Client: The target is a CVNH domain-containing protein from Rhizobiaceae, with this sequence: MRSLALFAACGCVSGVSIAAPTFLDGAYGNAEGCIYAKTGESSGADAFFLLNDEGITTATAYCQFEGTAAKTASGFSIRTRCDAEGEVGPKETVALDRSAMGYTIRFNDGTTWGPLSQCRR

The starting nanobody is: QVQLQESGGGLVQPGGSLRLSCAASGFFFILYAMYWVRQAPEKGLEWVSTINTGGDKTSYKDSVKGRFTVSRDNAKNTLYLQMNSLKPEDAAQYYCAKPLESDLGLGTVILSRGQGTQVTVSS

The predicted pose of the binder on its target:
């Protein structure tokens, strides 16, 4: 789905280009997640993590992003809902923390996934 | 808030059996591999068993293989450890634990644990 960016008609802000609906500069993952990003096929490995603009994919779960990512001091935050093993999980806002090694996903309970490296094109 | 509540410990004779349970709440249980760890008096924390999110892949410390069975009921948010053929060296406080970081295949896992349940093996 492509969001139409509304131009600043009031003349308050200099020309910042807003790219809908992407907020990451590509996909991030561990080795197995990045293979999936290239091929579209899971290897079946247990340690599988892929982060992109649509959500987080693991071997057993899909965490869908909802709405627009908000910029934070360390990266982004975004509304997320994980579905796993046929069960729908609770909605929460997760943090996506940028470092030199990529992104780390941080859940409300303090649990982290990552760091996930940028996948090669 | 993450809560892990262990139960099912007690006093048994050598060769006896116990079934430990761990009730989980405050997090989406089925996102996580789960762990059993134990601590004997004046000893460090020792890994016992791991079970993946779906419950179909398990691993065990060598000294408990064939005697202990880890399982989970994802509908009930509950982790179990069936302990058979118990030995005096199995006596410990047993803890259910949740990872605080994903295992990306790097072999290091930091855990959050419950209060534990005591297993005592004596003649």
């Amino acid at each position: 789905m492509r969001s139409l960016a509304l131009f600043a008609a009031c003349g308050c802000v200099s020309g910042v280009s807003i790219a809908a609906p992407t907020f990451l500069d590509g996909a991030y993952g561990n080795a197995e997640g990045c293979i999936y990003a290239k091929t579209g096929e899971s290897s079946g490995a247990d340690a599988f993590f892929l982060l992109n603009d649509e959500g987080i994919t693991t071997a057993t779960a899909y965490c869908q992003f909802e709405g627009t990512a908000a910029k934070t001091a360390s990266g982004f935050s975004i509304r997320t809902r994980c579905d796993a093993e046929g069960e729908v999980g609770p909605k929460e806002t997760v943090a996506l923390d940028r470092s030199a090694m990529g992104y780390t996903i941080r859940f409300n309970d303090g649990t982290t996934w990552g760091p996930l490296s940028q996948c090669r094109r | 808030q993450v809560q892990l509540q262990e139960s099912g410990g007690g006093l048994v004779q050598p060769g006896g059996s116990l079934r430990l349970s761990c009730a989980a709440s405050g997090f989406f249980f089925i996102l996580y591999a789960m762990y059993w760890v134990r601590q004997a008096p004046e000893k460090g924390l020792e890994w016992v068993s791991t079970i993946n999110t779906g419950g179909d892949k398990t691993s065990y410390k060598d000294s408990v293989k064939g005697r202990f069975t880890v399982s989970r009921d994802n509908a009930k948010n509950t982790l179990y450890l069936q302990m058979n053929s118990l030995k005096p060296e199995d006596a410990a406080q047993y803890y259910c634990a949740k990872p605080l970081e994903s295992d990306l295949g790097l072999g290091t896992v930091i855990l959050s644990r419950g209060q534990g349940t005591q297993v005592t093996v004596s003649s």

Consultant: Every outcome here comes from assessing a predicted complex, so structures and binding alike are computed rather than measured.

Client: Numbering each chain sequentially, the first step gives the nanobody methionine in place of Lys57 and threonine in place of Pro99. What happens?

Consultant: The modelled interaction gets much weaker. Lys57, in CDR2, forms a salt bridge with the target's Asp46, while Pro99, in CDR3, only grazes target Thr111. The variant cannot be placed reliably. Losing the charge pair may matter, but the two changes cannot be judged separately.

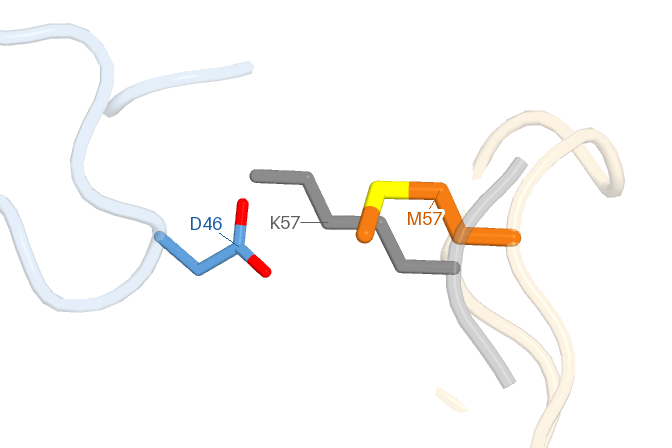
Methionine in place of Lys57 beside target Asp46, with the old side chain gray, the new one orange and the target blue. Throughout, dashed lines are the polar contacts of just the one model drawn; the text goes by what most predictions agree on, which may be fewer bonds.

Client: What about aspartate in place of Phe28, in CDR1?

Consultant: Predicted binding is far weaker. The phenylalanine ring lies against the target's Cys82, Glu87, Gly89 and Pro90, and with aspartate no dependable arrangement emerges. A short acid probably covers this patch poorly and may repel Glu87.

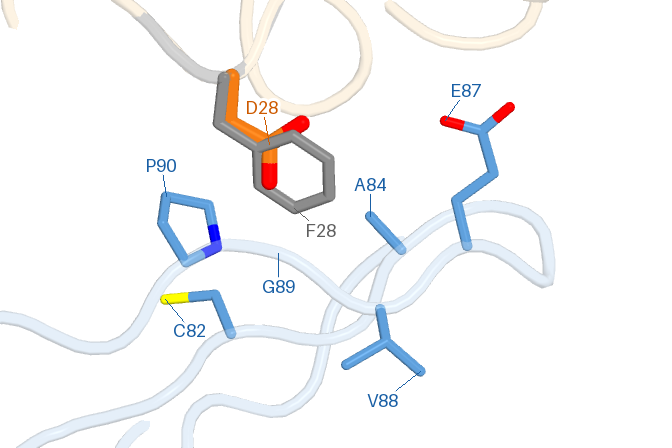
Aspartate in place of Phe28, overlaid on the earlier pose near target Cys82, Glu87 and Pro90.

Client: And threonine in place of Lys98, in CDR3?

Consultant: That greatly weakens the modelled interaction. Lys98 makes a salt bridge to target Asp109 and a hydrogen bond to target Thr111. Threonine has neither its charge nor its reach, which may be why the variant finds no convincing position.

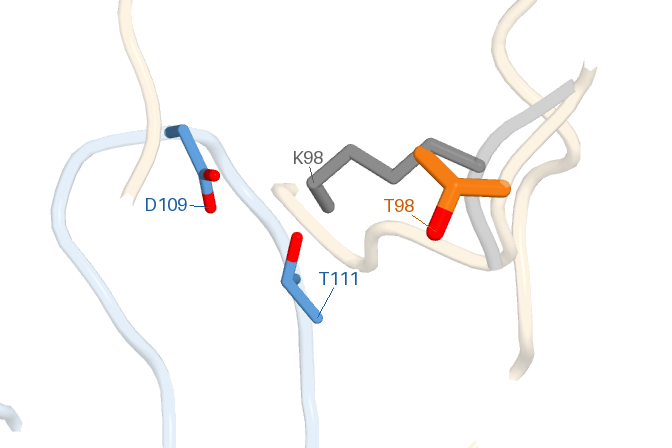
Threonine in place of Lys98, overlaid on the earlier pose with target Asp109 and Thr111.

Client: How does histidine in place of Lys98 compare?

Consultant: It too is predicted to bind far more weakly than the start, and its placement is uncertain. Histidine is shorter than lysine and mostly uncharged at neutral pH. Both results suggest that target Asp109 needs a positive partner on a long side chain.

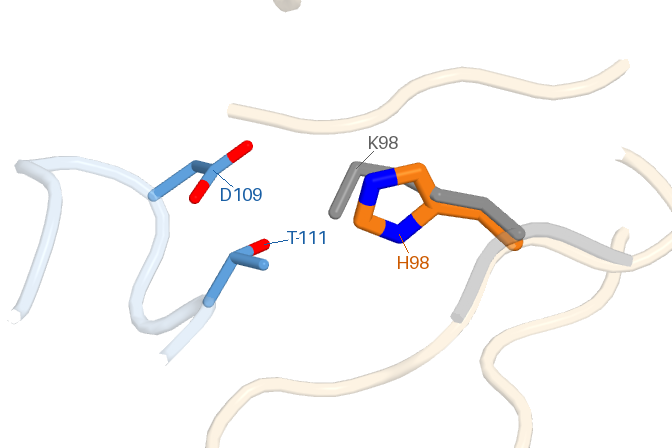
Histidine in place of Lys98, set on the earlier pose beside target Asp109 and Thr111.

Client: Back in CDR1, what does tyrosine in place of Leu31 do?

Consultant: The modelled interaction weakens sharply. Leucine nestles against the target's Cys82 and Trp113, both in strands. Tyrosine yields no trustworthy complex, perhaps because its rigid ring is too bulky for that nonpolar spot.

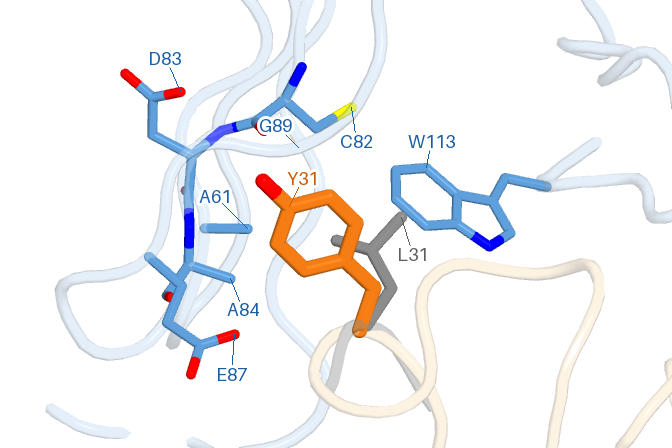
Tyrosine in place of Leu31, overlaid on the earlier pose among target Ala61, Cys82 and Trp113.

Client: And tryptophan in place of Leu31?

Consultant: Again the computed interaction is far weaker, with no reliable structure to inspect. Tryptophan offers plenty of hydrophobic surface, so size and shape seem to matter beside target Cys82 and Trp113. The start remains the best design so far.

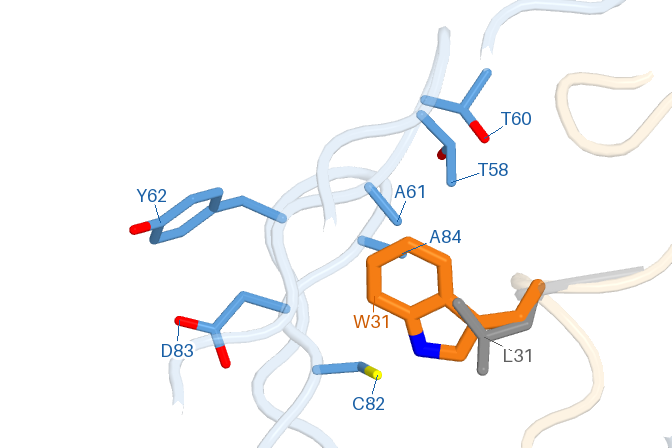
Tryptophan in place of Leu31, set on the earlier pose near target Thr60, Ala61 and Cys82.

Client: Next door, what comes of arginine in place of Tyr32?

Consultant: Predicted strength stays about level. Arginine keeps tyrosine's packing against target Thr111 and adds a salt bridge to target Asp109. The nanobody's Phe27, Pro99 and Leu100 also gain contacts along that stretch. These additions bring no clear benefit, for reasons the contacts do not reveal, and tyrosine stays.

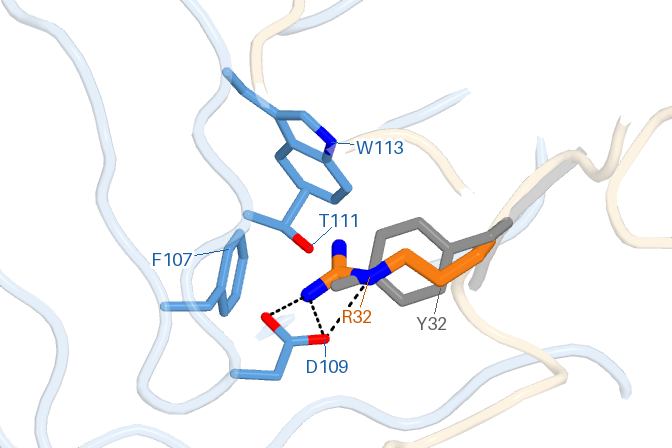
Arginine in place of Tyr32, with target Phe107, Asp109, Thr111 and Trp113.

Client: In CDR2, how about proline in place of Thr53 together with arginine in place of Gly54?

Consultant: The modelled interaction gets stronger, and both changes are carried forward. Proline gives up threonine's hydrogen bond to target Thr60 but still rests against it. Where glycine hardly reached target Glu85, arginine lies along it and forms a salt bridge. That charge pair is a plausible source of the gain, though neither change is tested alone.

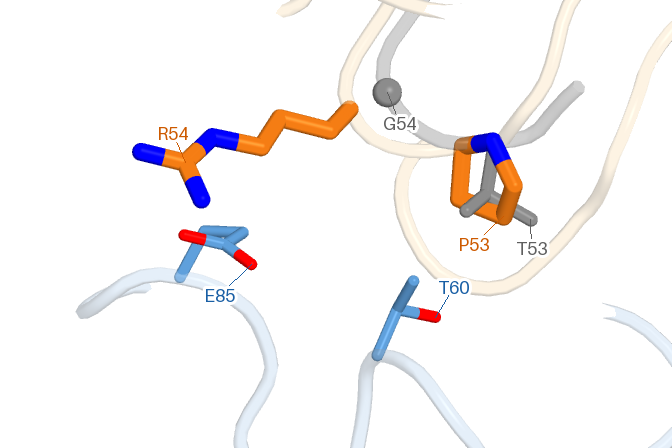
Proline in place of Thr53 and arginine in place of Gly54, with target Thr60 and Glu85.

Client: On that design, what does valine in place of Ser102 do?

Consultant: It makes the modelled interaction much stronger and joins the best design so far. Serine, in CDR3, touched the target's Phe49 and Trp113, paired its backbone with Thr112 and hydrogen-bonded to the backbone of Gly114. Valine packs against Trp113 and pairs backbone to backbone with both Thr112 and Gly114, while the nanobody's Leu104 gains its own backbone bond to Gly114. Valine's branched side chain favors an extended backbone, which probably helps CDR3 line up along the target strand.

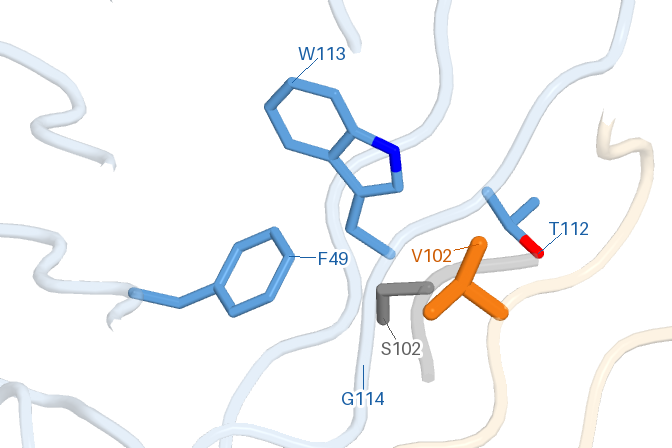
Valine in place of Ser102, with target Phe49, Thr112, Trp113 and Gly114.

Client: What follows from proline in place of Leu31 plus serine in place of Pro99?

Consultant: A large drop in predicted binding. Leu31 by now contacts the target's Cys82, Phe107 and Trp113, whereas proline meets Ala61 and Ala84 instead. Nanobody position 99 only skims target Thr111 either way. The lost hydrophobic packing looks the likelier cause, but serine cannot be cleared, and neither change is kept.

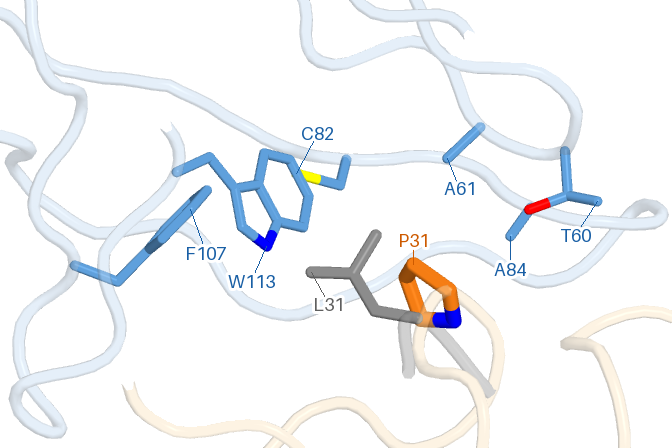
Proline in place of Leu31, among target Ala61, Cys82, Ala84, Phe107 and Trp113.

Client: And alanine in place of Val102?

Consultant: The modelled interaction becomes far weaker. Alanine touches the target's Phe49 and Trp113 and keeps the backbone bond to Thr112, but nanobody positions 102 and 104 both lose their backbone bonds to target Gly114. This fits the idea that valine holds the strand pairing in shape.

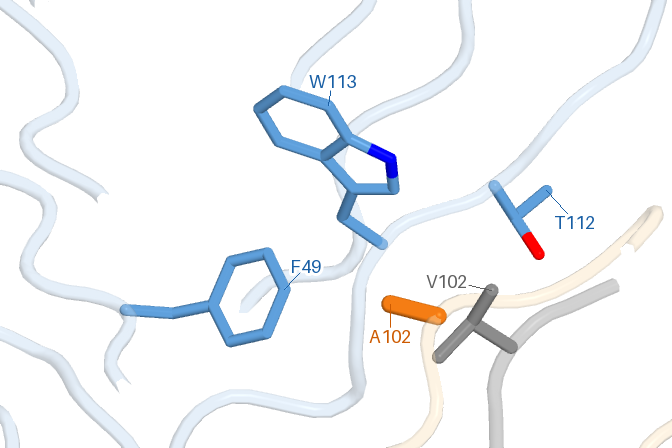
Alanine in place of Val102, with target Phe49, Thr112 and Trp113.

Client: What about proline in place of Ile30, in CDR1?

Consultant: This step strengthens the modelled interaction, so proline is retained. Isoleucine lay against the target's Ala84 and Glu85, and proline lies against Ala84 and Glu87. The nanobody's Arg54 also picks up packing against target Thr60. Proline restricts the backbone and may steady CDR1 in a shape that suits this target loop.

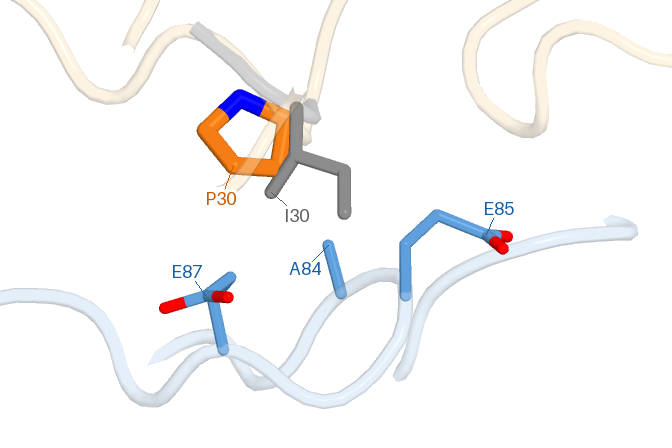
Proline in place of Ile30, with target Ala84, Glu85 and Glu87.

Client: How does phenylalanine in place of Leu104 fare?

Consultant: The computed interaction is essentially unchanged, and leucine stays. Both residues cover the target's Phe49, Gly114 and Leu116 and keep the backbone bond to Gly114. The ring also reaches target Trp113, without evident reward. This patch seems to accept either hydrophobic shape.

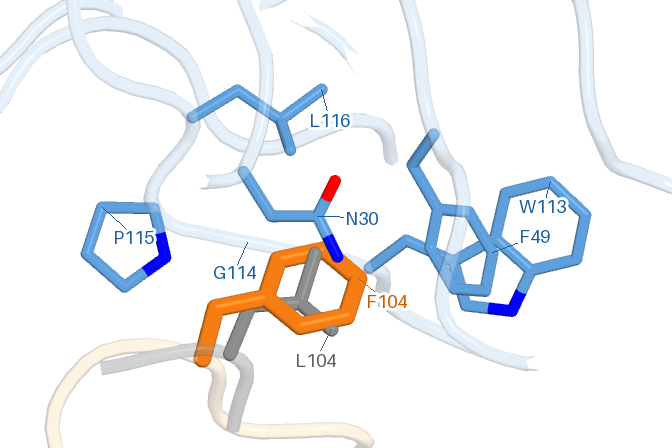
Phenylalanine in place of Leu104, near target Phe49, Trp113, Gly114 and Leu116.

Client: Also in CDR3, what about glutamine in place of Glu101?

Consultant: Modelled strength holds steady, and the change is not adopted. Either side chain merely brushes target Thr112, so the charge here appears unimportant. A contact gained between the nanobody's framework Val2 and target Asp109 makes no apparent difference.

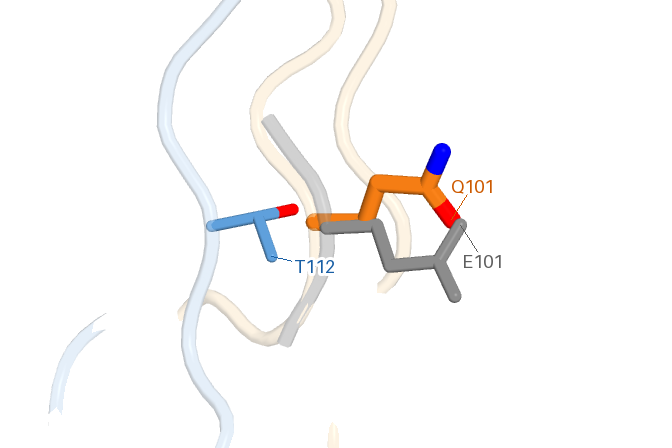
Glutamine in place of Glu101, beside target Thr112.

Client: What happens with tyrosine in place of Phe28?

Consultant: The modelled interaction gets weaker. Phenylalanine now covers the target's Cys82, Ala84 and the loop from Glu87 to Pro90. Tyrosine keeps most of that, loses Val88, and adds hydrogen bonds to the target backbone at Ala84, Glu87 and Gly89. Those bonds may not repay the cost of taking a hydroxyl out of water and fitting it in.

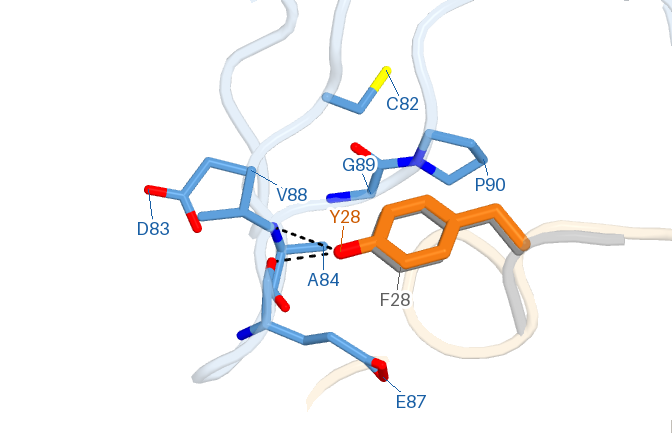
Tyrosine in place of Phe28, with target Cys82, Ala84 and Glu87 through Pro90.

Client: And valine in place of Phe28?

Consultant: Predicted binding falls steeply, so Phe28 remains. Valine scarcely reaches the target's Ala84, Glu87 and Gly89, and the nanobody's Leu31 loses touch with target Phe107. Although nonpolar, valine is apparently too small to fill the ring's space.

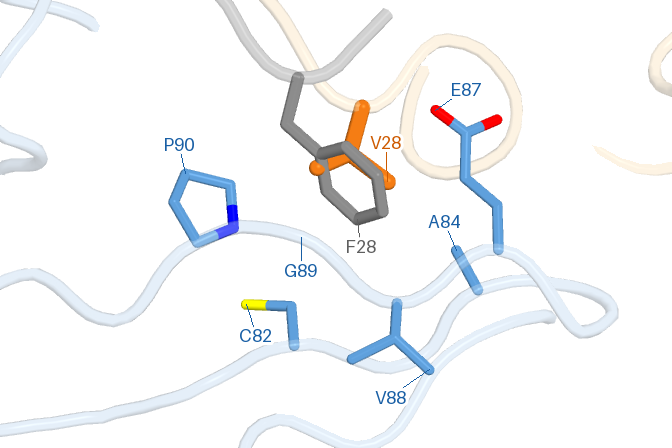
Valine in place of Phe28, with target Cys82, Ala84 and Glu87 through Pro90.

Client: What does lysine in place of the nanobody's Ile110 do?

Consultant: It leaves the modelled interaction much as it was. Neither residue at this CDR3 position makes lasting contact with the target, which probably explains the tolerance. Isoleucine is kept.

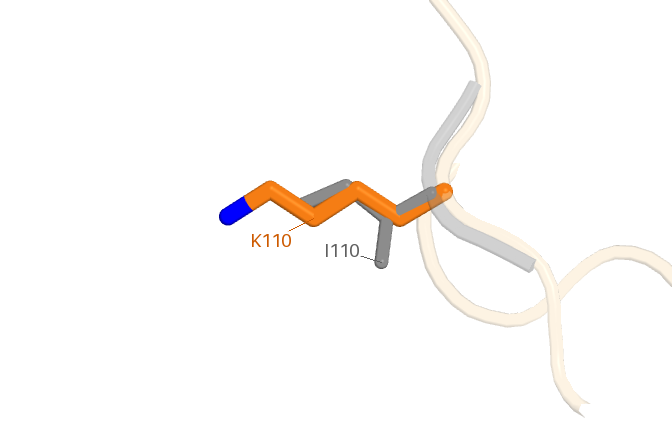
Lysine in place of Ile110, with no target residue near enough to draw.

Client: How about isoleucine in place of Pro30 along with histidine in place of Val102?

Consultant: Together they make the modelled interaction far weaker. Isoleucine trades target Glu87 for Glu85 again. Histidine keeps the backbone bonds to target Thr112 and Gly114 but loses the packing against Trp113, and the nanobody's Leu31 parts from target Phe107. Isoleucine was already the less favored residue at position 30, and the size of this drop suggests histidine adds a cost, though it is never tried alone.

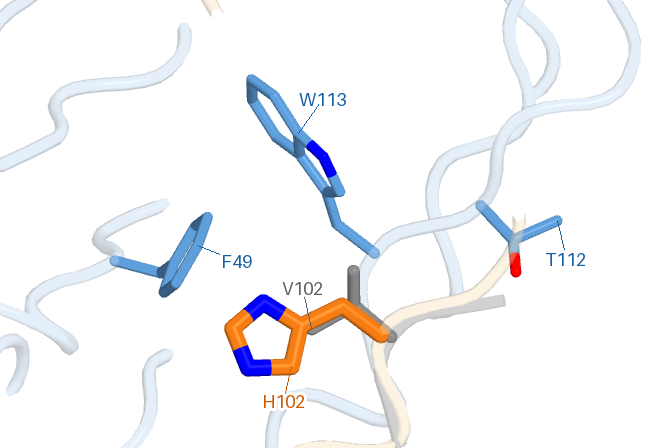
Histidine in place of Val102, with target Phe49, Thr112 and Trp113.

Client: Which design is best overall?

Consultant: The one with proline in place of Ile30, proline in place of Thr53, arginine in place of Gly54 and valine in place of Ser102. Its modelled interaction is far stronger than the start's, and its interface is predicted with confidence. Its sequence is: QVQLQESGGGLVQPGGSLRLSCAASGFFFPLYAMYWVRQAPEKGLEWVSTINPRGDKTSYKDSVKGRFTVSRDNAKNTLYLQMNSLKPEDAAQYYCAKPLEVDLGLGTVILSRGQGTQVTVSS

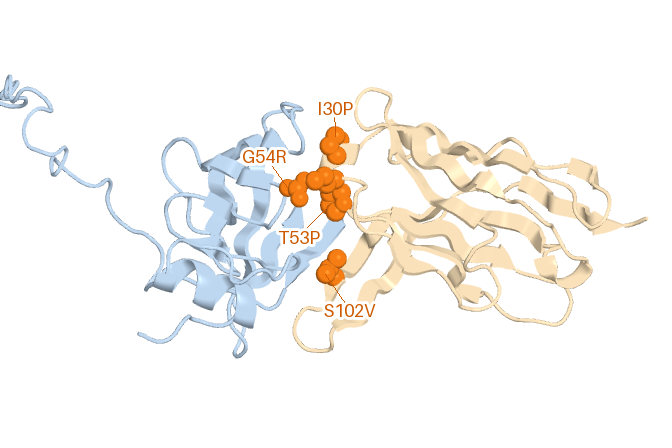
The whole final complex, with the target pale blue, the nanobody pale orange and the side chains that differ from the start as orange spheres.

Client: So what does this target want from a binder?

Consultant: The predictions favor a CDR3 that pairs its backbone with the target strand from Thr112 to Gly114, through nanobody Leu100, Val102 and Leu104. Valine suits position 102 far better than serine or alanine, while position 104 takes leucine or phenylalanine. In CDR1, they favor phenylalanine at 28 against the target's Glu87 to Pro90 loop, proline at 30, and leucine at 31 against target Cys82, Phe107 and Trp113.

The favored design also meets the target's acids with long, positive side chains: Lys98 for Asp109, Arg54 for Glu85 and Lys57 for Asp46. The case is firmest for Lys98, since the other two were changed only alongside another residue.

The predictions argue against a small, acidic or hydroxyl-bearing replacement at nanobody position 28, large aromatic rings at 31, and shorter, neutral side chains at 98. They also give little reason to chase extra contacts for their own sake, since side chains that fit the space and support the backbone pairing appear to count for more.